# A nanobody against an Actinomadura IclR domain

A histidine on a target helix marks this site, and two aromatic side chains of the starting nanobody rest against it. The target is an IclR helix-turn-helix domain-containing protein from Actinomadura. Every structure and binding outcome here is a computed prediction, and none comes from an assay.

Target sequence: MASEKQSMVRSLQRGLQLMNAVGEQGPVHAKQLARHTGVPLATVYHLLRTLLHDRYVVRLGDGSYVLGPALHAAHGGSTRYAVAAMDAKRCEI

Starting nanobody: DVQLVESGGGLVQPGGSLRLSCAASESISSIFLMAWYRQGPGEQRELVAVIYSNGRALYADSVKGRFTISRDNAKNMVYLLMSNLRPEDTAVYYCNRGDGDPWGQGTQVTVSS

Modelled complex:
């Protein structure tokens, strides 16, 4: 018998799908994200709220989305390691 | 607050080129992204191009391959080089820090045969 597939955390998977779609298709609007990912539009908006809050995405002046500073260097062109260190609160790593 | 002033617009023929400038009143080196928008007659303002602080650029599909956004942090300038211009590129062009408020006066680009 084929082994059971491991379950995934659905909301995390969808959030990662959205971030990938924003990175690939940005600048992109929420309706386009819903079409591309197959995630219902209402769910797209809920996930975008979290991604906006934590600065993984930015909403531009025309309502489209691009990747935000949580994934990019934000202070003077530092490496990814420096950006991660600046944004870390006390963390396990 | 950073003041942004657009310039370099004008009248050009189809197929022509034009370079727009965006002068900032303060250092832009720490600003995560800068963007160009445009608004044609009777139309909503639309995104044209984005440039991140690390120099990576993104473009609207309608201008890919024809327009180039760049930034010069030493001069506090953002540029939009427009090539192979078409009549549908006719618009007022605005420079902004991405979120769209406040908007400047913009610079008019008119492409007519």

Numbering runs sequentially along each chain, without an antibody scheme. Substitutions are always in the binder, and each variant is made from the working design, the best one so far.

## CDR1 and the target helix

Binder F32 lies against target G68, P69 and the histidine, H72. Y52 also touches target H72 and hydrogen-bonds to the target's L67 backbone, while G98 pairs backbones with target G61. If F32→I + Y52→M + G98→W were built, would it beat the starting design?

Probably not; it is predicted to fall far short. No reliable pose emerges. Losing two rings near the helix may matter, as may the bulk added at 98.

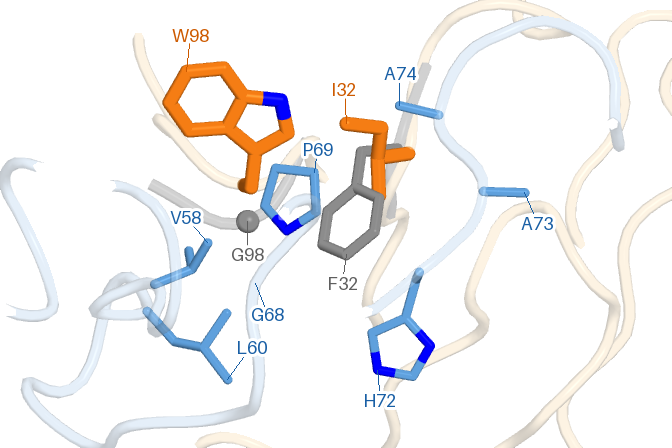
F32→I and G98→W on the earlier pose near target L60, P69 and H72, with old side chains gray, new ones orange and target residues blue. The close-ups each come from a single predicted structure, whose polar contacts are dashed; the text follows the consensus of the predictions, so the two can differ.

F32→T + Y52→S replaces the same two rings beside target H72. Does it qualify on a budget reserved for improved binding?

It doesn't; predicted binding drops sharply, and the nanobody finds no convincing placement. Small polar side chains probably cover too little of the helix.

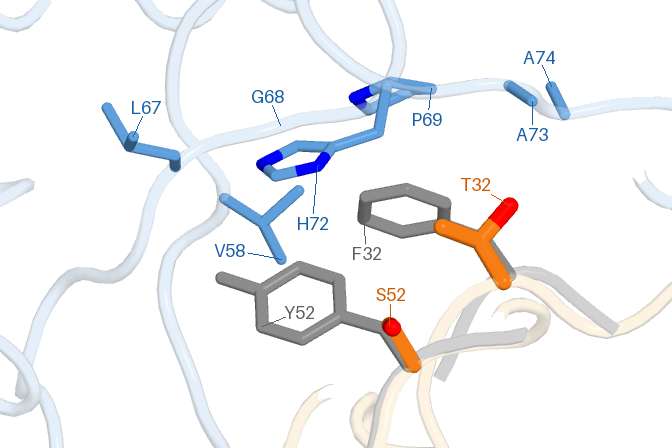
F32→T and Y52→S on the earlier pose, near target L67, P69 and H72.

How does F32→R + Y52→F compare, given F32's contact with target P69 and Y52's bond to target L67?

It probably underperforms by a wide margin, again without a dependable pose. Arginine brings charge to a largely nonpolar patch and phenylalanine lacks the bonding hydroxyl, so either could be responsible.

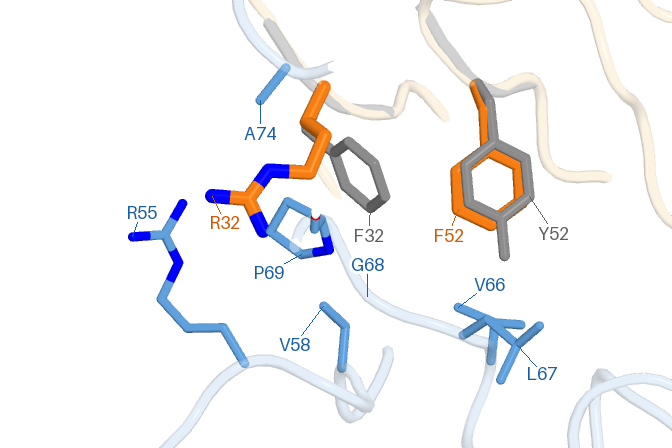
F32→R and Y52→F on the earlier pose, near target V66, L67 and P69.

What is F32→Y + G98→E likely to do, with F32 against the helix and G98 bonded to target G61?

Likely enhance binding, and this becomes the working design. The pose shifts, and Y32 bonds to the target's L67 backbone while keeping G68 and P69. E98 forms a salt bridge with target R55 and rests on V58. Binder Y52 loses its bond and its H72 contact, and binder L58 leaves target V66. The new polar contacts plausibly outweigh these losses, though neither substitution is tested alone.

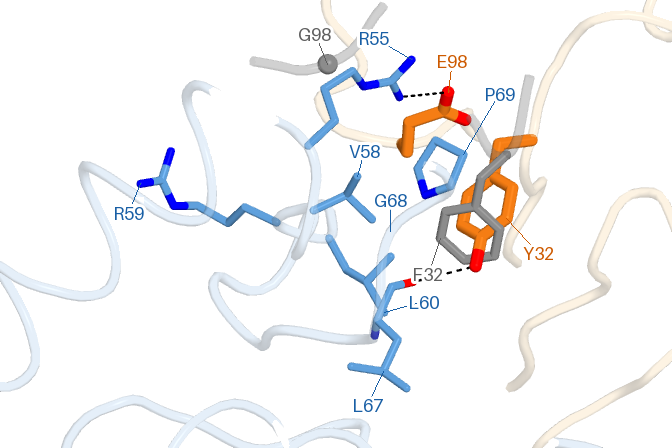
F32→Y and G98→E near target R55, V58, L67 and P69.

Y32 now holds the bond to target L67, and Y52 only grazes target V66 and L67. Does Y32→R + Y52→F damage the interface?

Yes, binding likely suffers badly, and no trustworthy pose remains. With Y52 contributing so little, the lost ring at 32 is the likelier cause.

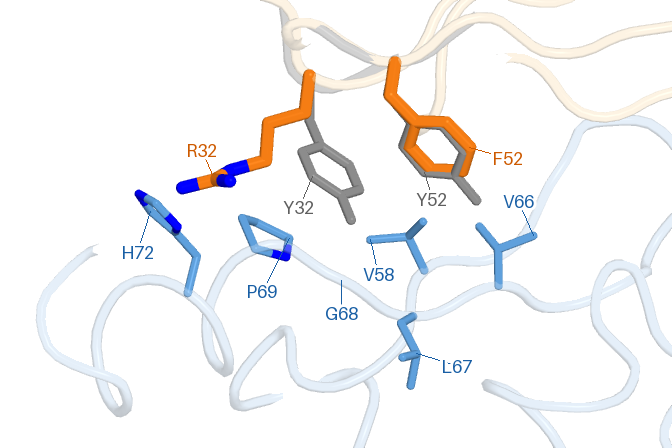
Y32→R and Y52→F on the earlier pose, near target L67, P69 and H72.

Y32→F + L33→W + Y52→A alters that same bonding tyrosine, a leucine touching target L60 and the marginal Y52. Is it a poorer binder?

Yes, it is predicted to be poorer. In a shifted pose, F32 touches target G68, P69 and H72, while W33 takes over the L67 bond and covers V58, L60 and V66. A52 makes no lasting contact. Binder V50 gains target L60, and binder L47 loses target D62. These contacts do not clearly explain the decline.

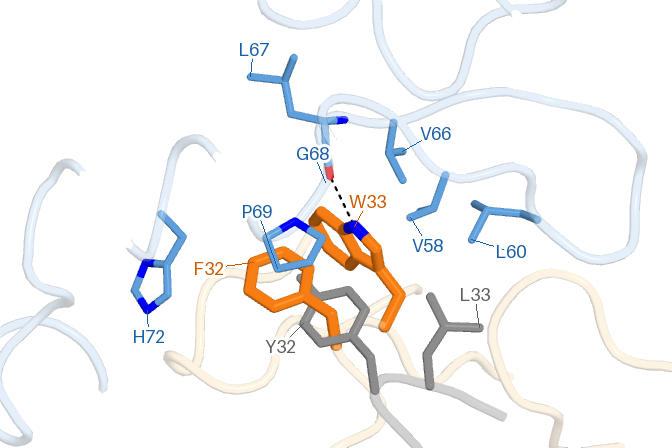
Y32→F and L33→W near target V58, L60, L67 and H72.

## CDR2 and the rim of the site

Binder L33 touches target L60, R56 touches target V83 and forms a salt bridge with D87, and binder L58 meets target P27. Would L33→R + R56→F + L58→Y beat the working design?

Probably not; it should fall well short, as no credible pose is found. Placing a charge against target L60 and removing the salt bridge are both plausible costs.

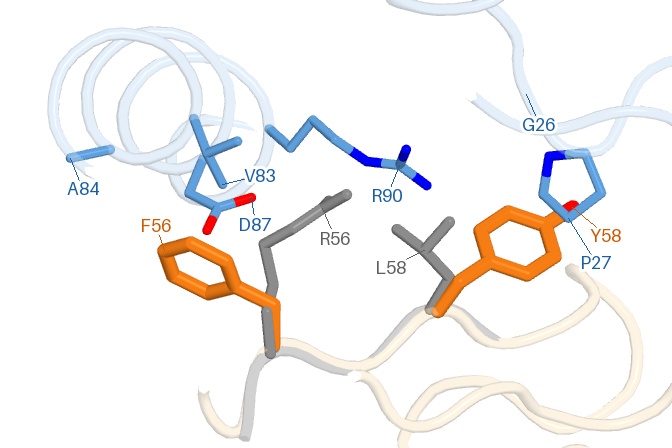
L58→Y and R56→F on the earlier pose, near target P27, V83 and D87.

L33→S + Y52→R + R56→K changes the contacts with target L60, V66 and D87, respectively. Does it merit a budget meant only for gains?

It doesn't; computed binding falls steeply and the placement becomes uncertain. Lysine preserves the charge at 56, so polar groups beside the target's nonpolar L60 and V66 may be the problem.

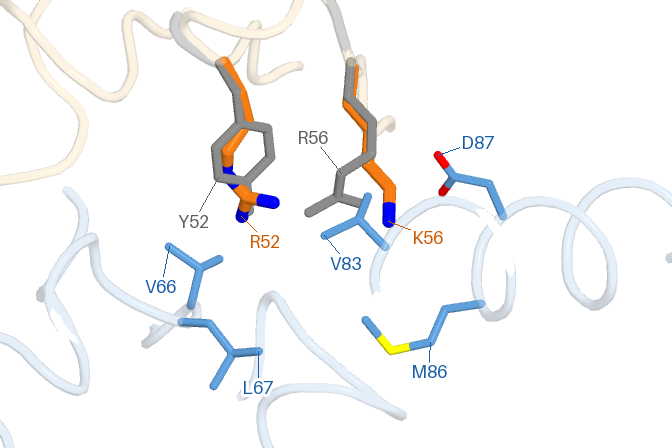
R56→K and Y52→R on the earlier pose, near target V66, V83 and D87.

Y32 bonds to target L67, N54 has no regular partner, and binder L58 touches target P27. How does Y32→W + N54→S + L58→H measure up?

It probably outperforms the working design, and replaces it. With another pose shift, W32 keeps the L67 bond and lies across target G68, P69 and H72. H58 stays on target P27 and S54 remains free, while binder R97 comes near the like-charged target R55. Tryptophan's broad ring and NH donor may suit the helix, but the three substitutions share the credit.

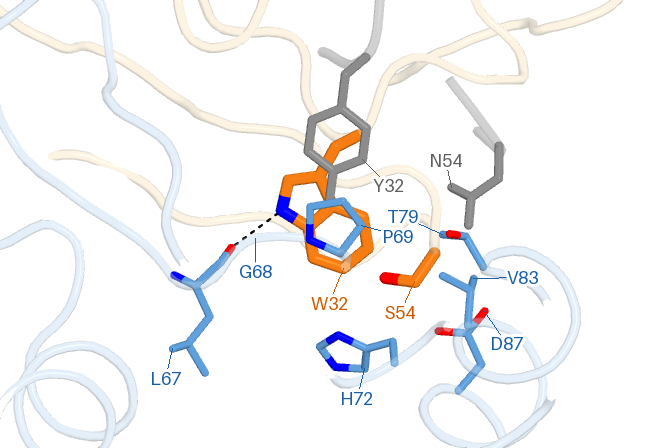
Y32→W and N54→S near target L67, P69, H72 and V83.

## CDR3 and the target strand

What would S53→M + E98→Y do, when S53 has no stable contact and E98 engages target R55 and V58?

Likely nothing to overall binding. M53 brushes target H72, and Y98 keeps V58 but gives up the salt bridge. Binder D99 trades a backbone-directed bond for a salt bridge and packing with target R59, Y52 settles on target V66, and R97 leaves target R55. These changes may offset the loss.

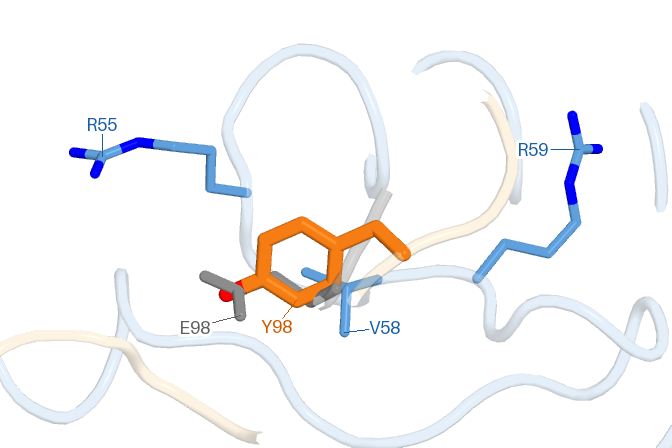
E98→Y near target R55, V58 and R59.

W32 spans the helix and bonds to target L67, while S54 is free. Does W32→L + S54→N harm the interface?

Yes, binding is expected to suffer greatly, with no secure pose. Earlier working designs tolerated N54, which points to leucine, lacking both ring and donor, as the cause.

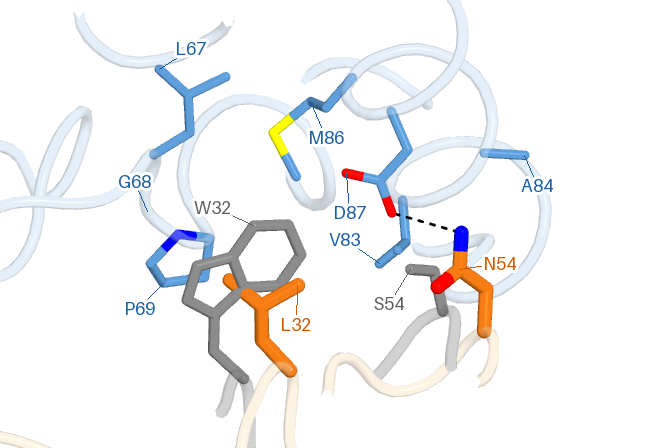
W32→L and S54→N near target L67, P69 and V83.

Y52 skims target V66, and R97 sits near target R55. Is Y52→W + R97→Y a poorer binder?

No, it is modelled as about equivalent. The pose moves, putting W52 on target V66 and Y97 on A85 and M86. Binder W32 and S53 reach target Y81, and S30 pairs backbones with target A82, while D99 loses one bond to target R59. The added contacts bring no evident gain, so the working design stays.

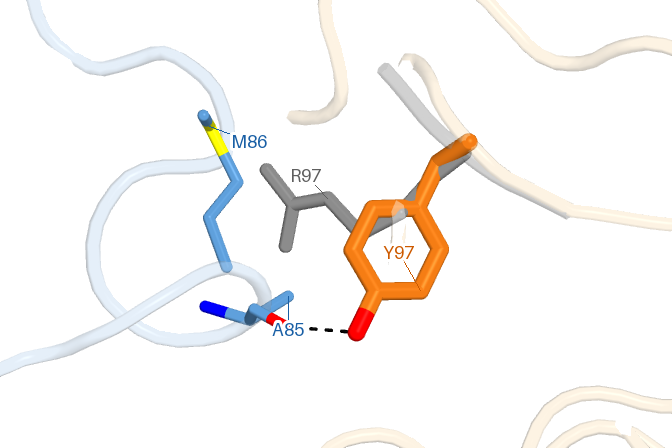
R97→Y near target A85 and M86, with the old binder laid onto the new pose.

S54 has no partner, while D99 makes two hydrogen bonds to the target's R59 backbone. Would S54→K + D99→P come out ahead?

Probably not; it is predicted to trail far behind. K54 grazes target H72 and C91. P99 touches target R59 and L60 without either bond, E98 loses target V58, and R97 leaves target R55. Proline has no backbone NH, so it probably disrupts the pairing along the strand.

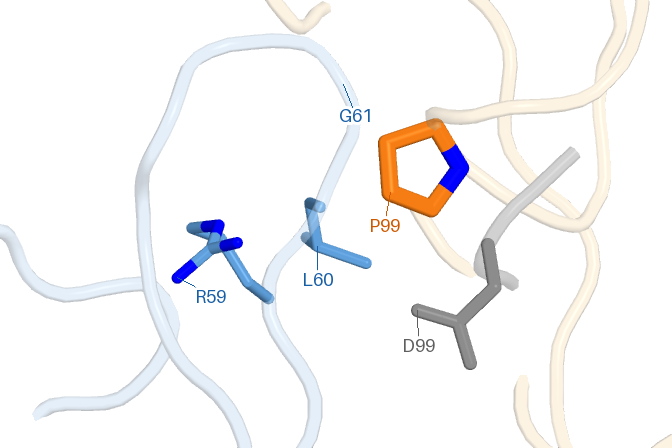
D99→P near target R59, L60 and G61, with the old binder laid onto the new pose.

## The strand face and its margins

L33 rests on target L60, and Y52 skims target V66. Does L33→A + Y52→M qualify if only improvements are funded?

It qualifies; predicted binding rises, making it the working design. A33 only brushes target V58 and L60, and M52 brushes V66. Binder V50 now meets target L60, R97 leaves target R55, and D99 loses one bond to target R59. Trimming bulk while staying nonpolar may let the surfaces seat better, although the contacts leave this uncertain.

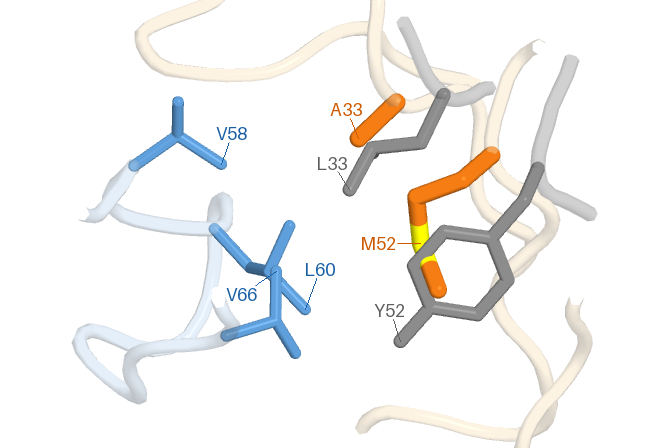
L33→A and Y52→M near target V58, L60 and V66.

How does S53→R + E98→L fare, with S53 unengaged and E98 against target R55 and V58?

It probably underperforms severely, yielding no reliable pose. The lost salt bridge may contribute, but the Y98 variant held level without it, so the new arginine or leucine's shape may also matter.

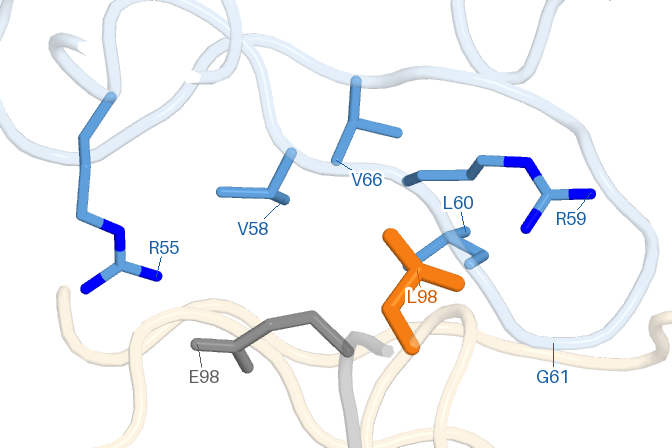
E98→L on the earlier pose, near target R55, V58 and R59.

S29 makes no consistent contact, and S54 just reaches target H72. What is S29→Y + S54→Y likely to do?

Likely diminish binding. Neither tyrosine finds a lasting partner, though M52 sits more firmly on target V66. The contacts offer no clear reason for the drop.

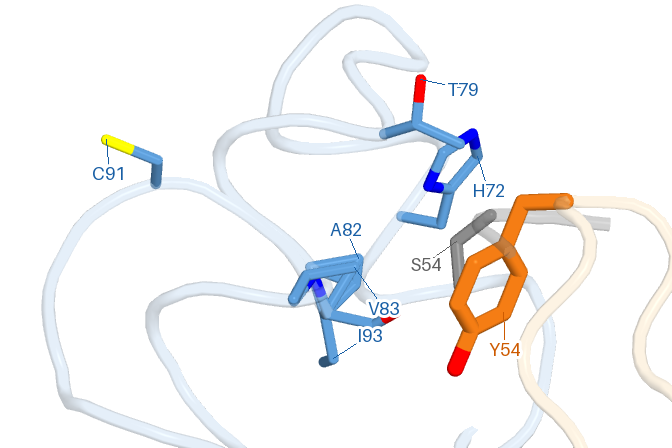
S54→Y near target H72, T79 and V83.

V50 touches target L60, M52 brushes target V66, and H58 now bonds to the target's G26 backbone beside P27. Does V50→A + M52→A + H58→L damage the interface?

Yes, modelled binding suffers heavily. A50 scarcely reaches target L60 and A52 loses contact, while binder L58 touches target P27 and V66 but cannot make the side-chain bond. Thinner nonpolar cover and the missing bond probably both count.

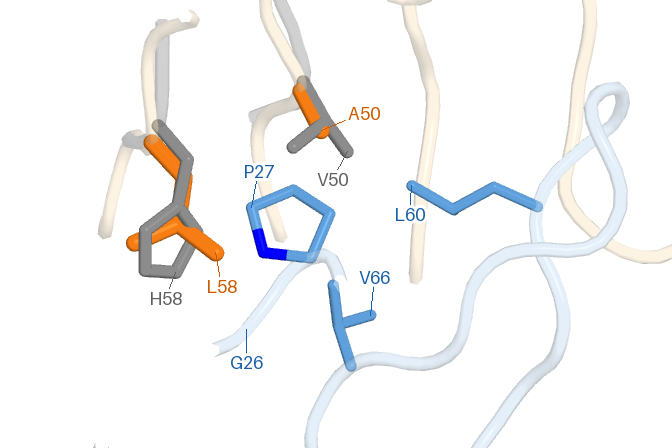
H58→L and V50→A near target G26, P27, L60 and V66.

## What this target wants

The best design overall carries F32→W + L33→A + Y52→M + N54→S + L58→H + G98→E. It is predicted to bind far better than the start, with moderate confidence in its interface.

Final nanobody: DVQLVESGGGLVQPGGSLRLSCAASESISSIWAMAWYRQGPGEQRELVAVIMSSGRAHYADSVKGRFTISRDNAKNMVYLLMSNLRPEDTAVYYCNREDGDPWGQGTQVTVSS

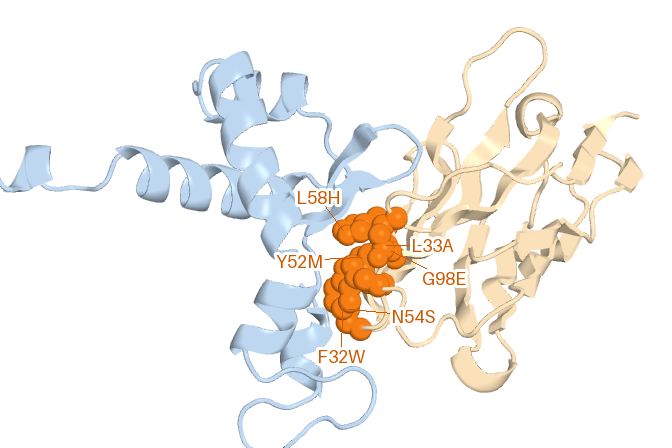
The final complex, with the target pale blue, the binder pale orange and side chains that differ from the start as orange spheres.

The predictions favor an aromatic residue at binder position 32 against target G68 and P69, ideally one that also bonds to the L67 backbone, as tryptophan does. Around target L60 they favor nonpolar cover from binder L47 and V50, with a small A33 and flexible M52 nearby.

Polar contacts frame this center. Binder H58 bonds to target G26, Y37 to target G61 and D99 to target R59, all through the target's backbone, while framework W103 rests on target G61. Binder E98 pairs with target R55, although a variant with tyrosine there does about as well.

The predictions argue against nonaromatic residues at 32, proline at 99, arginine or serine at 33, and shrinking 50 and 52 together. Each of these was tried alongside other substitutions, so the individual preferences remain inferences.